The starting design was a 68-residue minibinder that laid two helices and their adjoining loops against a deazaflavin-dependent nitroreductase from Mycobacterium. Every structure and binding effect described here was computed, not measured.

Target sequence: MTEQSHAIDVGHPPSALLRLVNPVLGFLLRTPLAGPARKQLMVLSFTGRKTGRPYTIPLSAHVIDHELYALTGAPWKQNFRNGAPAQVVYDGKTTAMRGELIRDREIVSDLYHRCAESYGLRRAQRMIGLKFRDPRIPTREEFAEAVDRMHLAAVRLTPAG

Starting design: MELTEEEKELLLDILLKAVDIASKLGGYEYSEDIDSSLTEEQKKEKKKAYKTAKAAVKLFKKAGVVDF

Along the binder's first helix, Leu15, Leu16 and Val19 gathered around target Leu41, while Asp13 formed a salt bridge with target Arg126. Binder Val19, Ala22, Val57 and Phe68 surrounded target Pro58, which lies in a strand. In the loop between the binder's helices, Tyr30 rested against target Tyr55 and Trp76. Each design below was compared with the parent sequence, meaning the best-ranked sequence up to that point.

The first design combined Leu3→Ala and Ser23→Tyr. Leu3, in the binder's N-terminal loop, had touched target Phe27 and Thr31, while Ser23, in the first helix, had met target Leu59 and hydrogen-bonded through its own backbone to target Trp76. The model said that the pair weakened the interface. No reliable pose emerged. Alanine may have given up hydrophobic contact, or tyrosine may have been too bulky, but the two effects could not be separated.

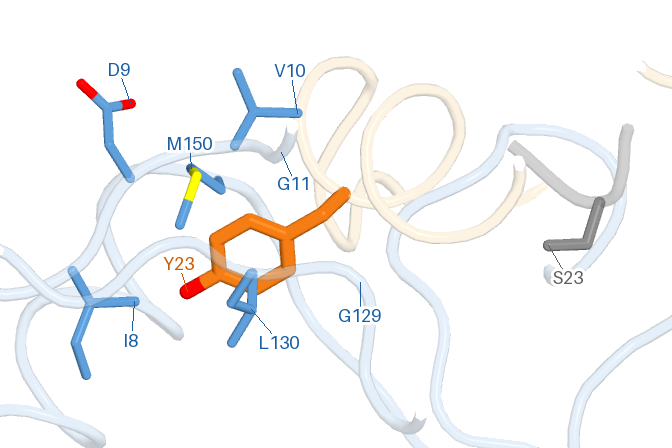
Ser23→Tyr is laid onto the parent's pose near target Val10, Gly129 and Leu130, with the old side chain gray, the new one orange and target residues blue. Only one of the repeated predictions is pictured each time, with dashes for its possible hydrogen bonds; the discussion ignores those that don't recur across predictions.

The next swap was Leu16→Lys, in the first helix, where leucine had lain against target Leu41, Arg126 and Met127. Relative to the parent sequence, this design was predicted to bind worse. Its placement was uncertain, but a positive charge would plausibly be unwelcome between two hydrophobic side chains and an arginine.

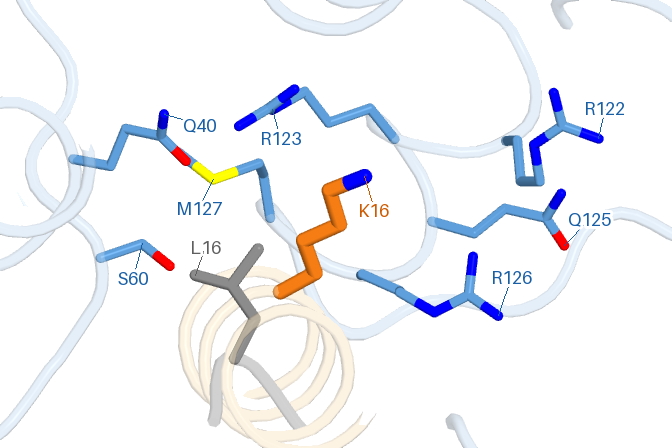
Leu16→Lys is laid onto the parent's pose near target Gln40, Arg126 and Met127.

In the second helix, Val57→Tyr replaced a side chain that had touched target Pro58. When it came to this swap, computed binding got worse. The design could not be placed with confidence, so crowding by the much larger ring was only a possible explanation.

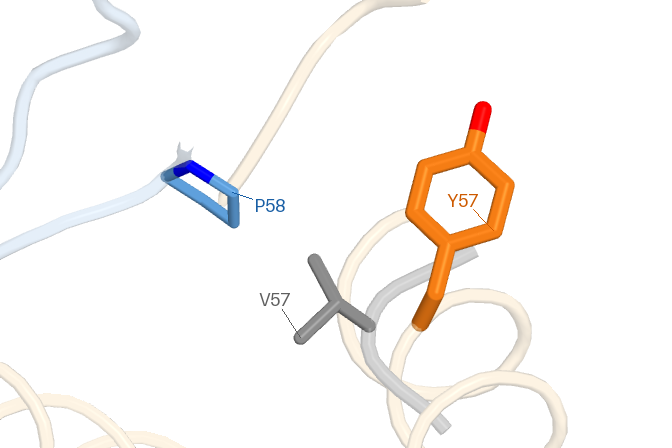
Val57→Tyr is overlaid on the parent's pose beside target Pro58.

Val57→Ala shortened that same neighbor of target Pro58. The calculations indicated that the swap was roughly neutral toward complex formation, although they again gave no dependable pose. The position seemed to tolerate lost bulk better than added bulk. The starting design remained the parent sequence.

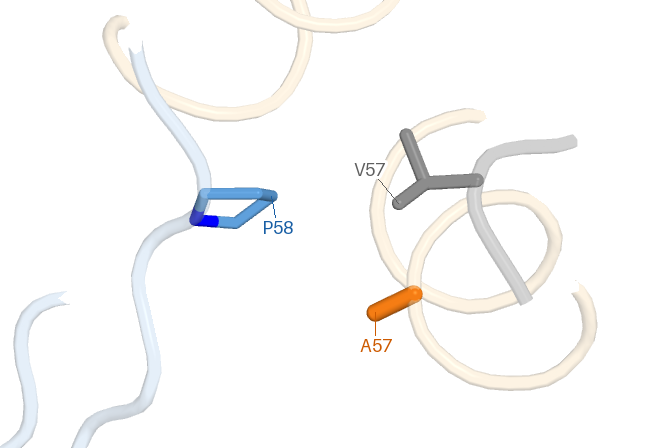
Val57→Ala is overlaid on the parent's pose beside target Pro58.

Val65→Ile and Asp67→Asn altered the binder's C-terminal tail, where valine had contacted target Leu28 and Leu33 and aspartate had formed a salt bridge with target Arg38. Predicted affinity was similar to the parent's, and neither swap was kept. Ile65 only grazed target Ala37, Arg38 and Leu41, and Asn67 brushed target Val89. Elsewhere, binder Ser23 lost its hydrogen bond, while Tyr30 gained contact with target Phe46 and Pro75. Either the salt bridge mattered little or the gains offset the losses.

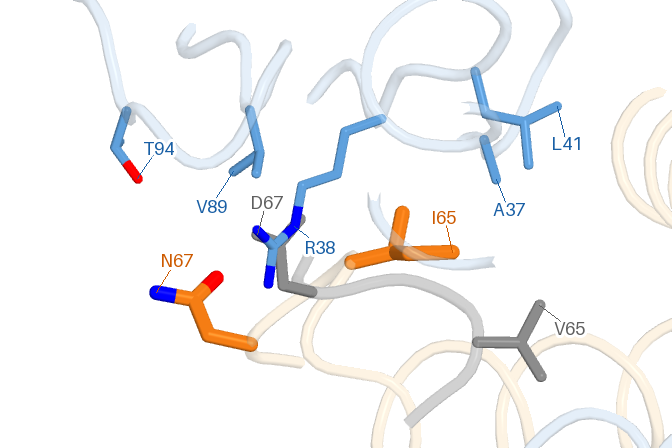
Val65→Ile and Asp67→Asn appear near target Ala37, Arg38, Leu41 and Val89, with the old binder laid onto the new pose.

Another design paired Asp20→Tyr in the first helix with Lys48→Glu in the second. Asp20 had lightly touched target Ile128 and Gly129, and Lys48 had no consistent partner. With these swaps, the binder was expected to grip the target less well. No trustworthy pose was available to explain the loss or assign it to either swap.

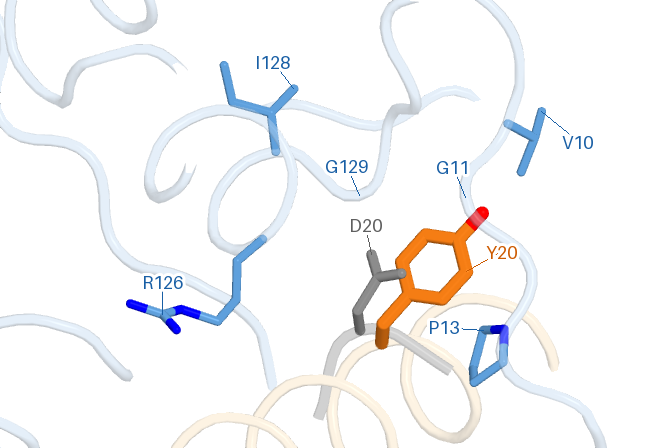
Asp20→Tyr is shown near target Arg126, Ile128 and Gly129.

Leu16→Phe came together with Ser31→Gln. Leu16 had sat against target Leu41, Arg126 and Met127, whereas Ser31, in the connecting loop, had made no lasting contact. According to the model, the pair strengthened the interface, and this design became the parent sequence. Phe16 kept the leucine's partners and added target Gln40, while Gln31 reached target Pro75. Binder Tyr30 also met that proline, and binder Asp33 met target Thr51. The aromatic ring may have filled its site more fully, and the longer glutamine may have helped seat the loop, so neither could take sole credit.

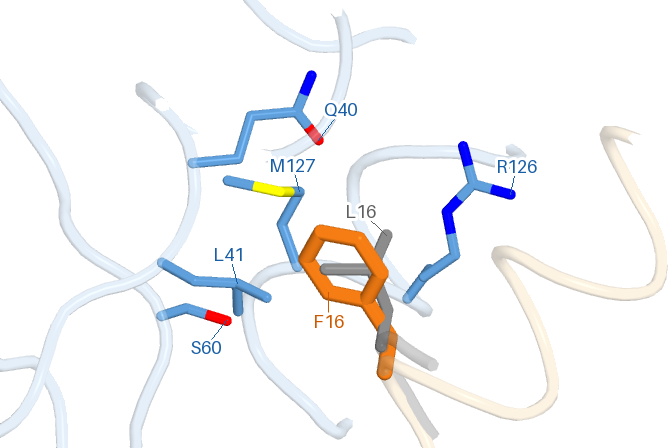
Leu16→Phe is shown among target Gln40, Leu41, Arg126 and Met127.

In the connecting loop, Glu29→Tyr replaced a residue that had only skimmed target Tyr55. Compared with the new parent sequence, the design was predicted to bind worse. Tyr29 found no steady partner, and the binder shifted. Its first helix gained contacts with target Leu28 and Leu33, but Leu15 left target Leu41 and Ala22 left target Pro58. Loosening the hold on these strand residues may have cost more than the new contacts returned.

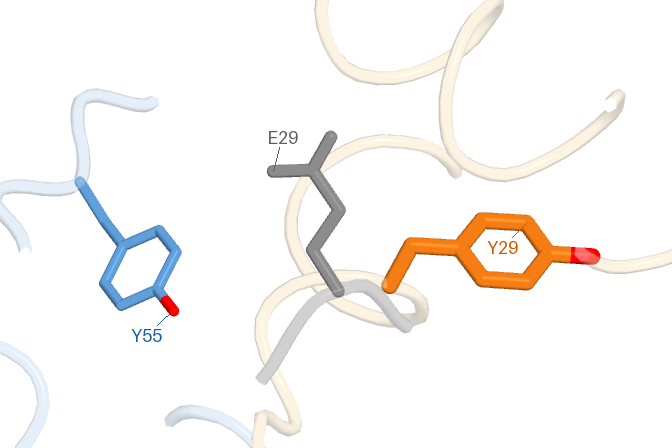
Glu29→Tyr is shown beside target Tyr55.

Ala22→Gly and Asp67→Phe followed. In the parent, Ala22 of the first helix had touched target Pro58, and Asp67 had leaned on target Arg38. For this pair, modelled binding stayed about where it was, and the parent was retained. The pose moved, leaving Gly22 with only a glancing contact to Pro58 and Phe67 with no stable one. Neither the alanine's methyl group nor the tail's aspartate appeared essential.

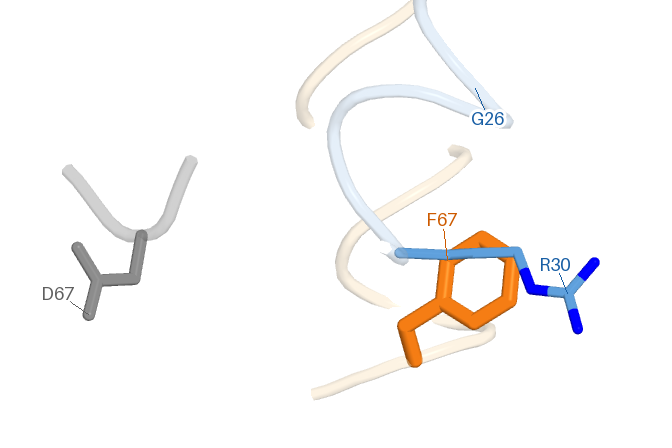
Asp67→Phe appears near target Gly26 and Arg30, with the old binder laid onto the new pose.

The next design carried Phe16→Gln and Lys48→Tyr. Phe16 had nestled among target Gln40, Leu41, Arg126 and Met127, and Lys48 had lain near the like charge of target Arg19. The calculations indicated that the pair disfavored complex formation, and they did not settle on a pose. Both swaps could have contributed, but together with the earlier lysine result, this suggested that binder position 16 needed a hydrophobic side chain.

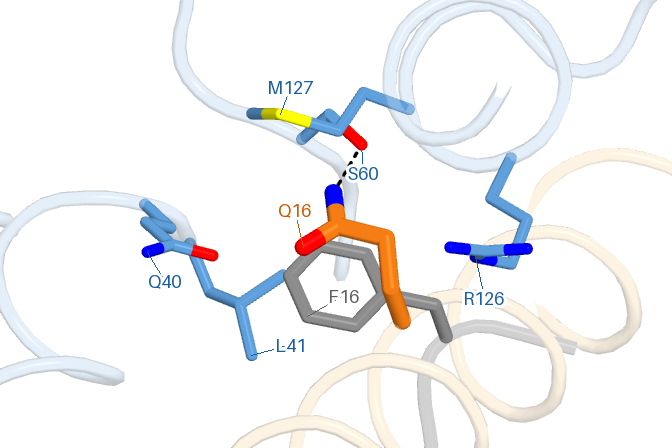
Phe16→Gln is shown among target Gln40, Leu41, Arg126 and Met127.

Lys8→Ile and Val19→Met both fell in the first helix. Lys8 had rested on target Leu33, and Val19 on target Leu41, Pro58 and Leu59. The design's predicted affinity was lower than the parent's, and its contacts could not be read reliably. A long methionine might have fitted poorly where a compact valine had sat, though the loss of the lysine could also have mattered.

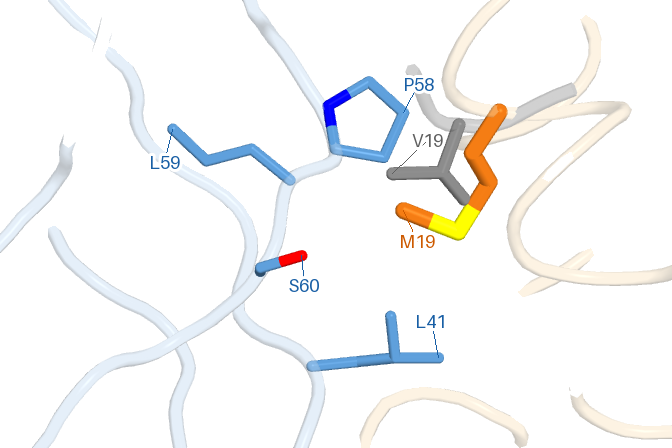
Val19→Met is shown with target Leu41, Pro58, Leu59 and Ser60.

Glu2→Lys reversed a charge near the binder's N-terminus, at a residue with no regular target contact. With this swap, the binder was expected to grip the target better, and Lys2 was carried forward. The lysine made no steady contact either, and binder Tyr30 and Asp33 lost some interactions, so the contacts did not explain the gain. A longer-range electrostatic effect was one possibility.

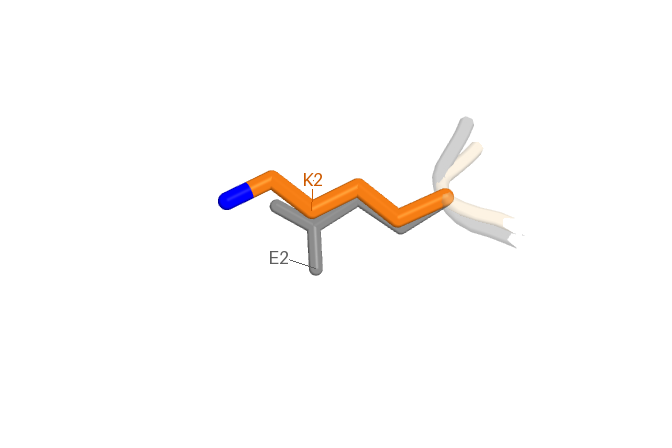
Glu2→Lys is shown with no target residue close enough to be drawn.

Ala22→Ile enlarged a first-helix side chain that had rested on target Pro58. The model said that this swap greatly strengthened the interface, and it joined the parent sequence. Ile22 still lay on Pro58, but the binder shifted. Its Tyr28 now contacted target Thr56 and formed a backbone-to-backbone hydrogen bond with it, and its Lys8 reached target Pro32. Some contacts lapsed, including that of binder Tyr30 with target Tyr55. The branched hydrophobic side chain probably covered the proline ring better and favored a pose that brought the loop alongside the target's strand.

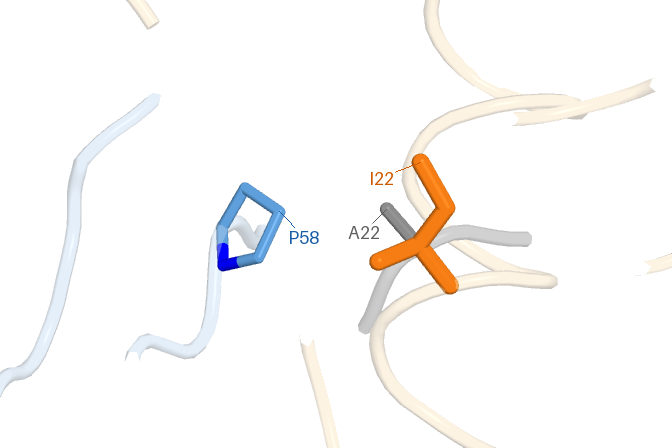
Ala22→Ile is shown beside target Pro58.

Back in the tail, Val65→Phe replaced a valine that had touched target Leu33. Relative to the parent sequence, this design was predicted to bind worse. Phe65 kept that contact and added a backbone-to-backbone hydrogen bond with target Ala37. However, the pose changed, and despite new contacts elsewhere, binder Lys8 and Leu11 both lost target Leu33. The large ring may have won its place at the expense of the first helix.

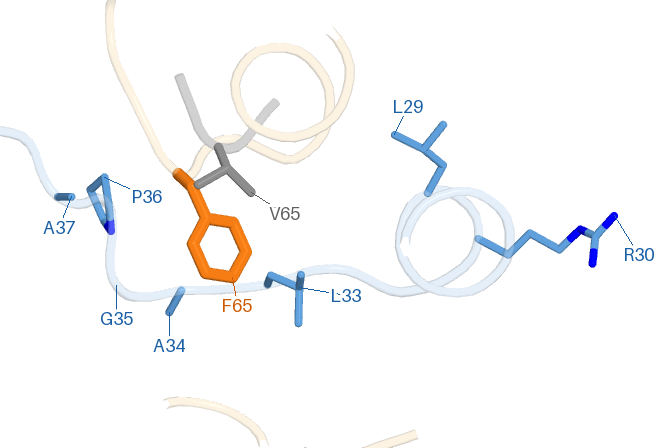
Val65→Phe is shown near target Leu29, Leu33 and Ala37.

Ile22→Arg was combined with Val66→Phe. Ile22 had covered target Pro58, while Val66, in the tail, had just reached target Ala37 and Leu41. Here, computed binding got far worse. Arg22 still touched Pro58 and hydrogen-bonded to the backbone of target Thr56, and Phe66 settled on target Leu41. Yet the binder moved, and its Tyr28 lost both its packing and its backbone bond with Thr56. Arginine may have displaced the loop from the strand, although the bulkier tail could have shared the blame.

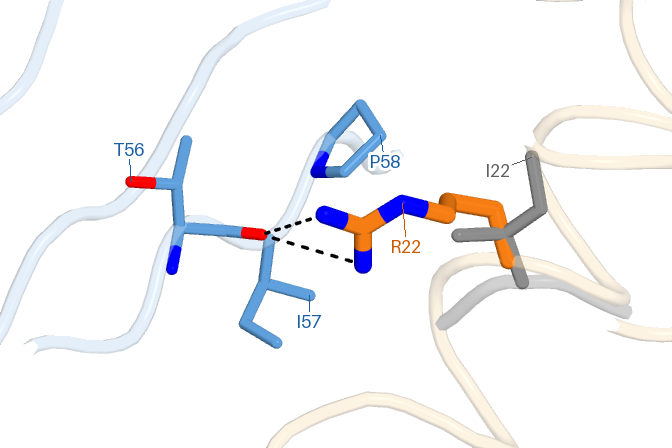
Ile22→Arg is shown with target Thr56, Ile57 and Pro58.

Ile14→Glu put a charge on the first helix, at a position that had no persistent target contact. Predicted affinity was similar to the parent's, and the swap was not kept. Glu14 lay against target Pro14, Ser15 and Leu18 and hydrogen-bonded to the backbone of Ser15. The cost of drawing a carboxylate partly out of water may have cancelled the benefit of these contacts.

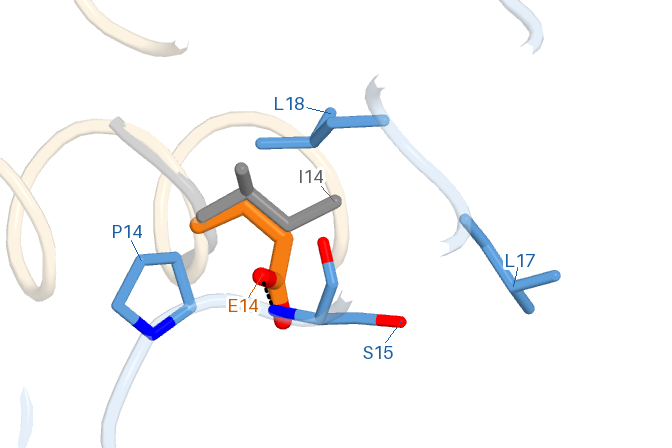
Ile14→Glu is shown near target Pro14, Ser15, Leu17 and Leu18.

The best design overall carried Glu2→Lys, Leu16→Phe, Ala22→Ile and Ser31→Gln. It ranked far above the starting design, and its interface was predicted with confidence.

Final design: MKLTEEEKELLLDILFKAVDIISKLGGYEYQEDIDSSLTEEQKKEKKKAYKTAKAAVKLFKKAGVVDF

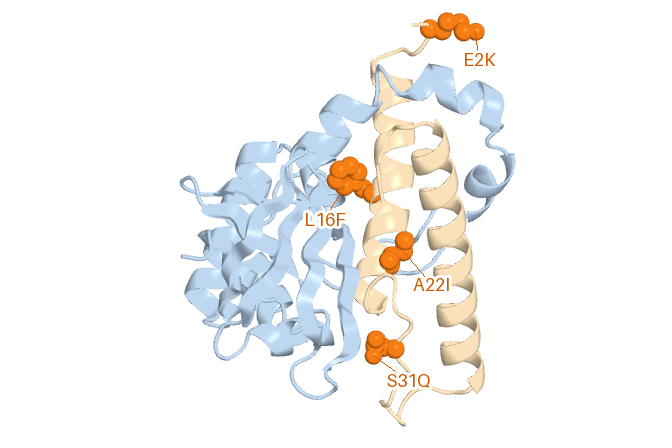
The whole final complex is shown with the target pale blue, the binder pale orange and the side chains that differ from the start as orange spheres.

Taken together, the predictions favored a binder whose first helix presented a hydrophobic face to target Leu41, Pro58 and Met127. That face had leucine at position 15, a large nonpolar residue such as phenylalanine at 16, a compact valine at 19 and, most clearly, isoleucine at 22. In the final model, binder Lys8, Leu11, Leu12 and Val65 covered target Leu33, and binder Phe68 met target Leu41, Val43 and Pro58. Polar contacts framed this core. The binder's acidic Glu9 and Asp13 paired with target Arg126, and Asp13 also with Arg122, while its Tyr28 and Glu29 hydrogen-bonded to target Thr56. Lysine was preferred to glutamate at binder position 2, for no visible reason.

The predictions disfavored lysine at binder position 16 and aromatic replacements at 29, 57 and 65. Glutamine at 16, methionine at 19, arginine at 22 and tyrosine at 20 or 23 were also suspect, though each was tested only alongside another swap. A new local contact was not enough in itself, and the favored designs kept the first helix seated on the target's hydrophobic surface.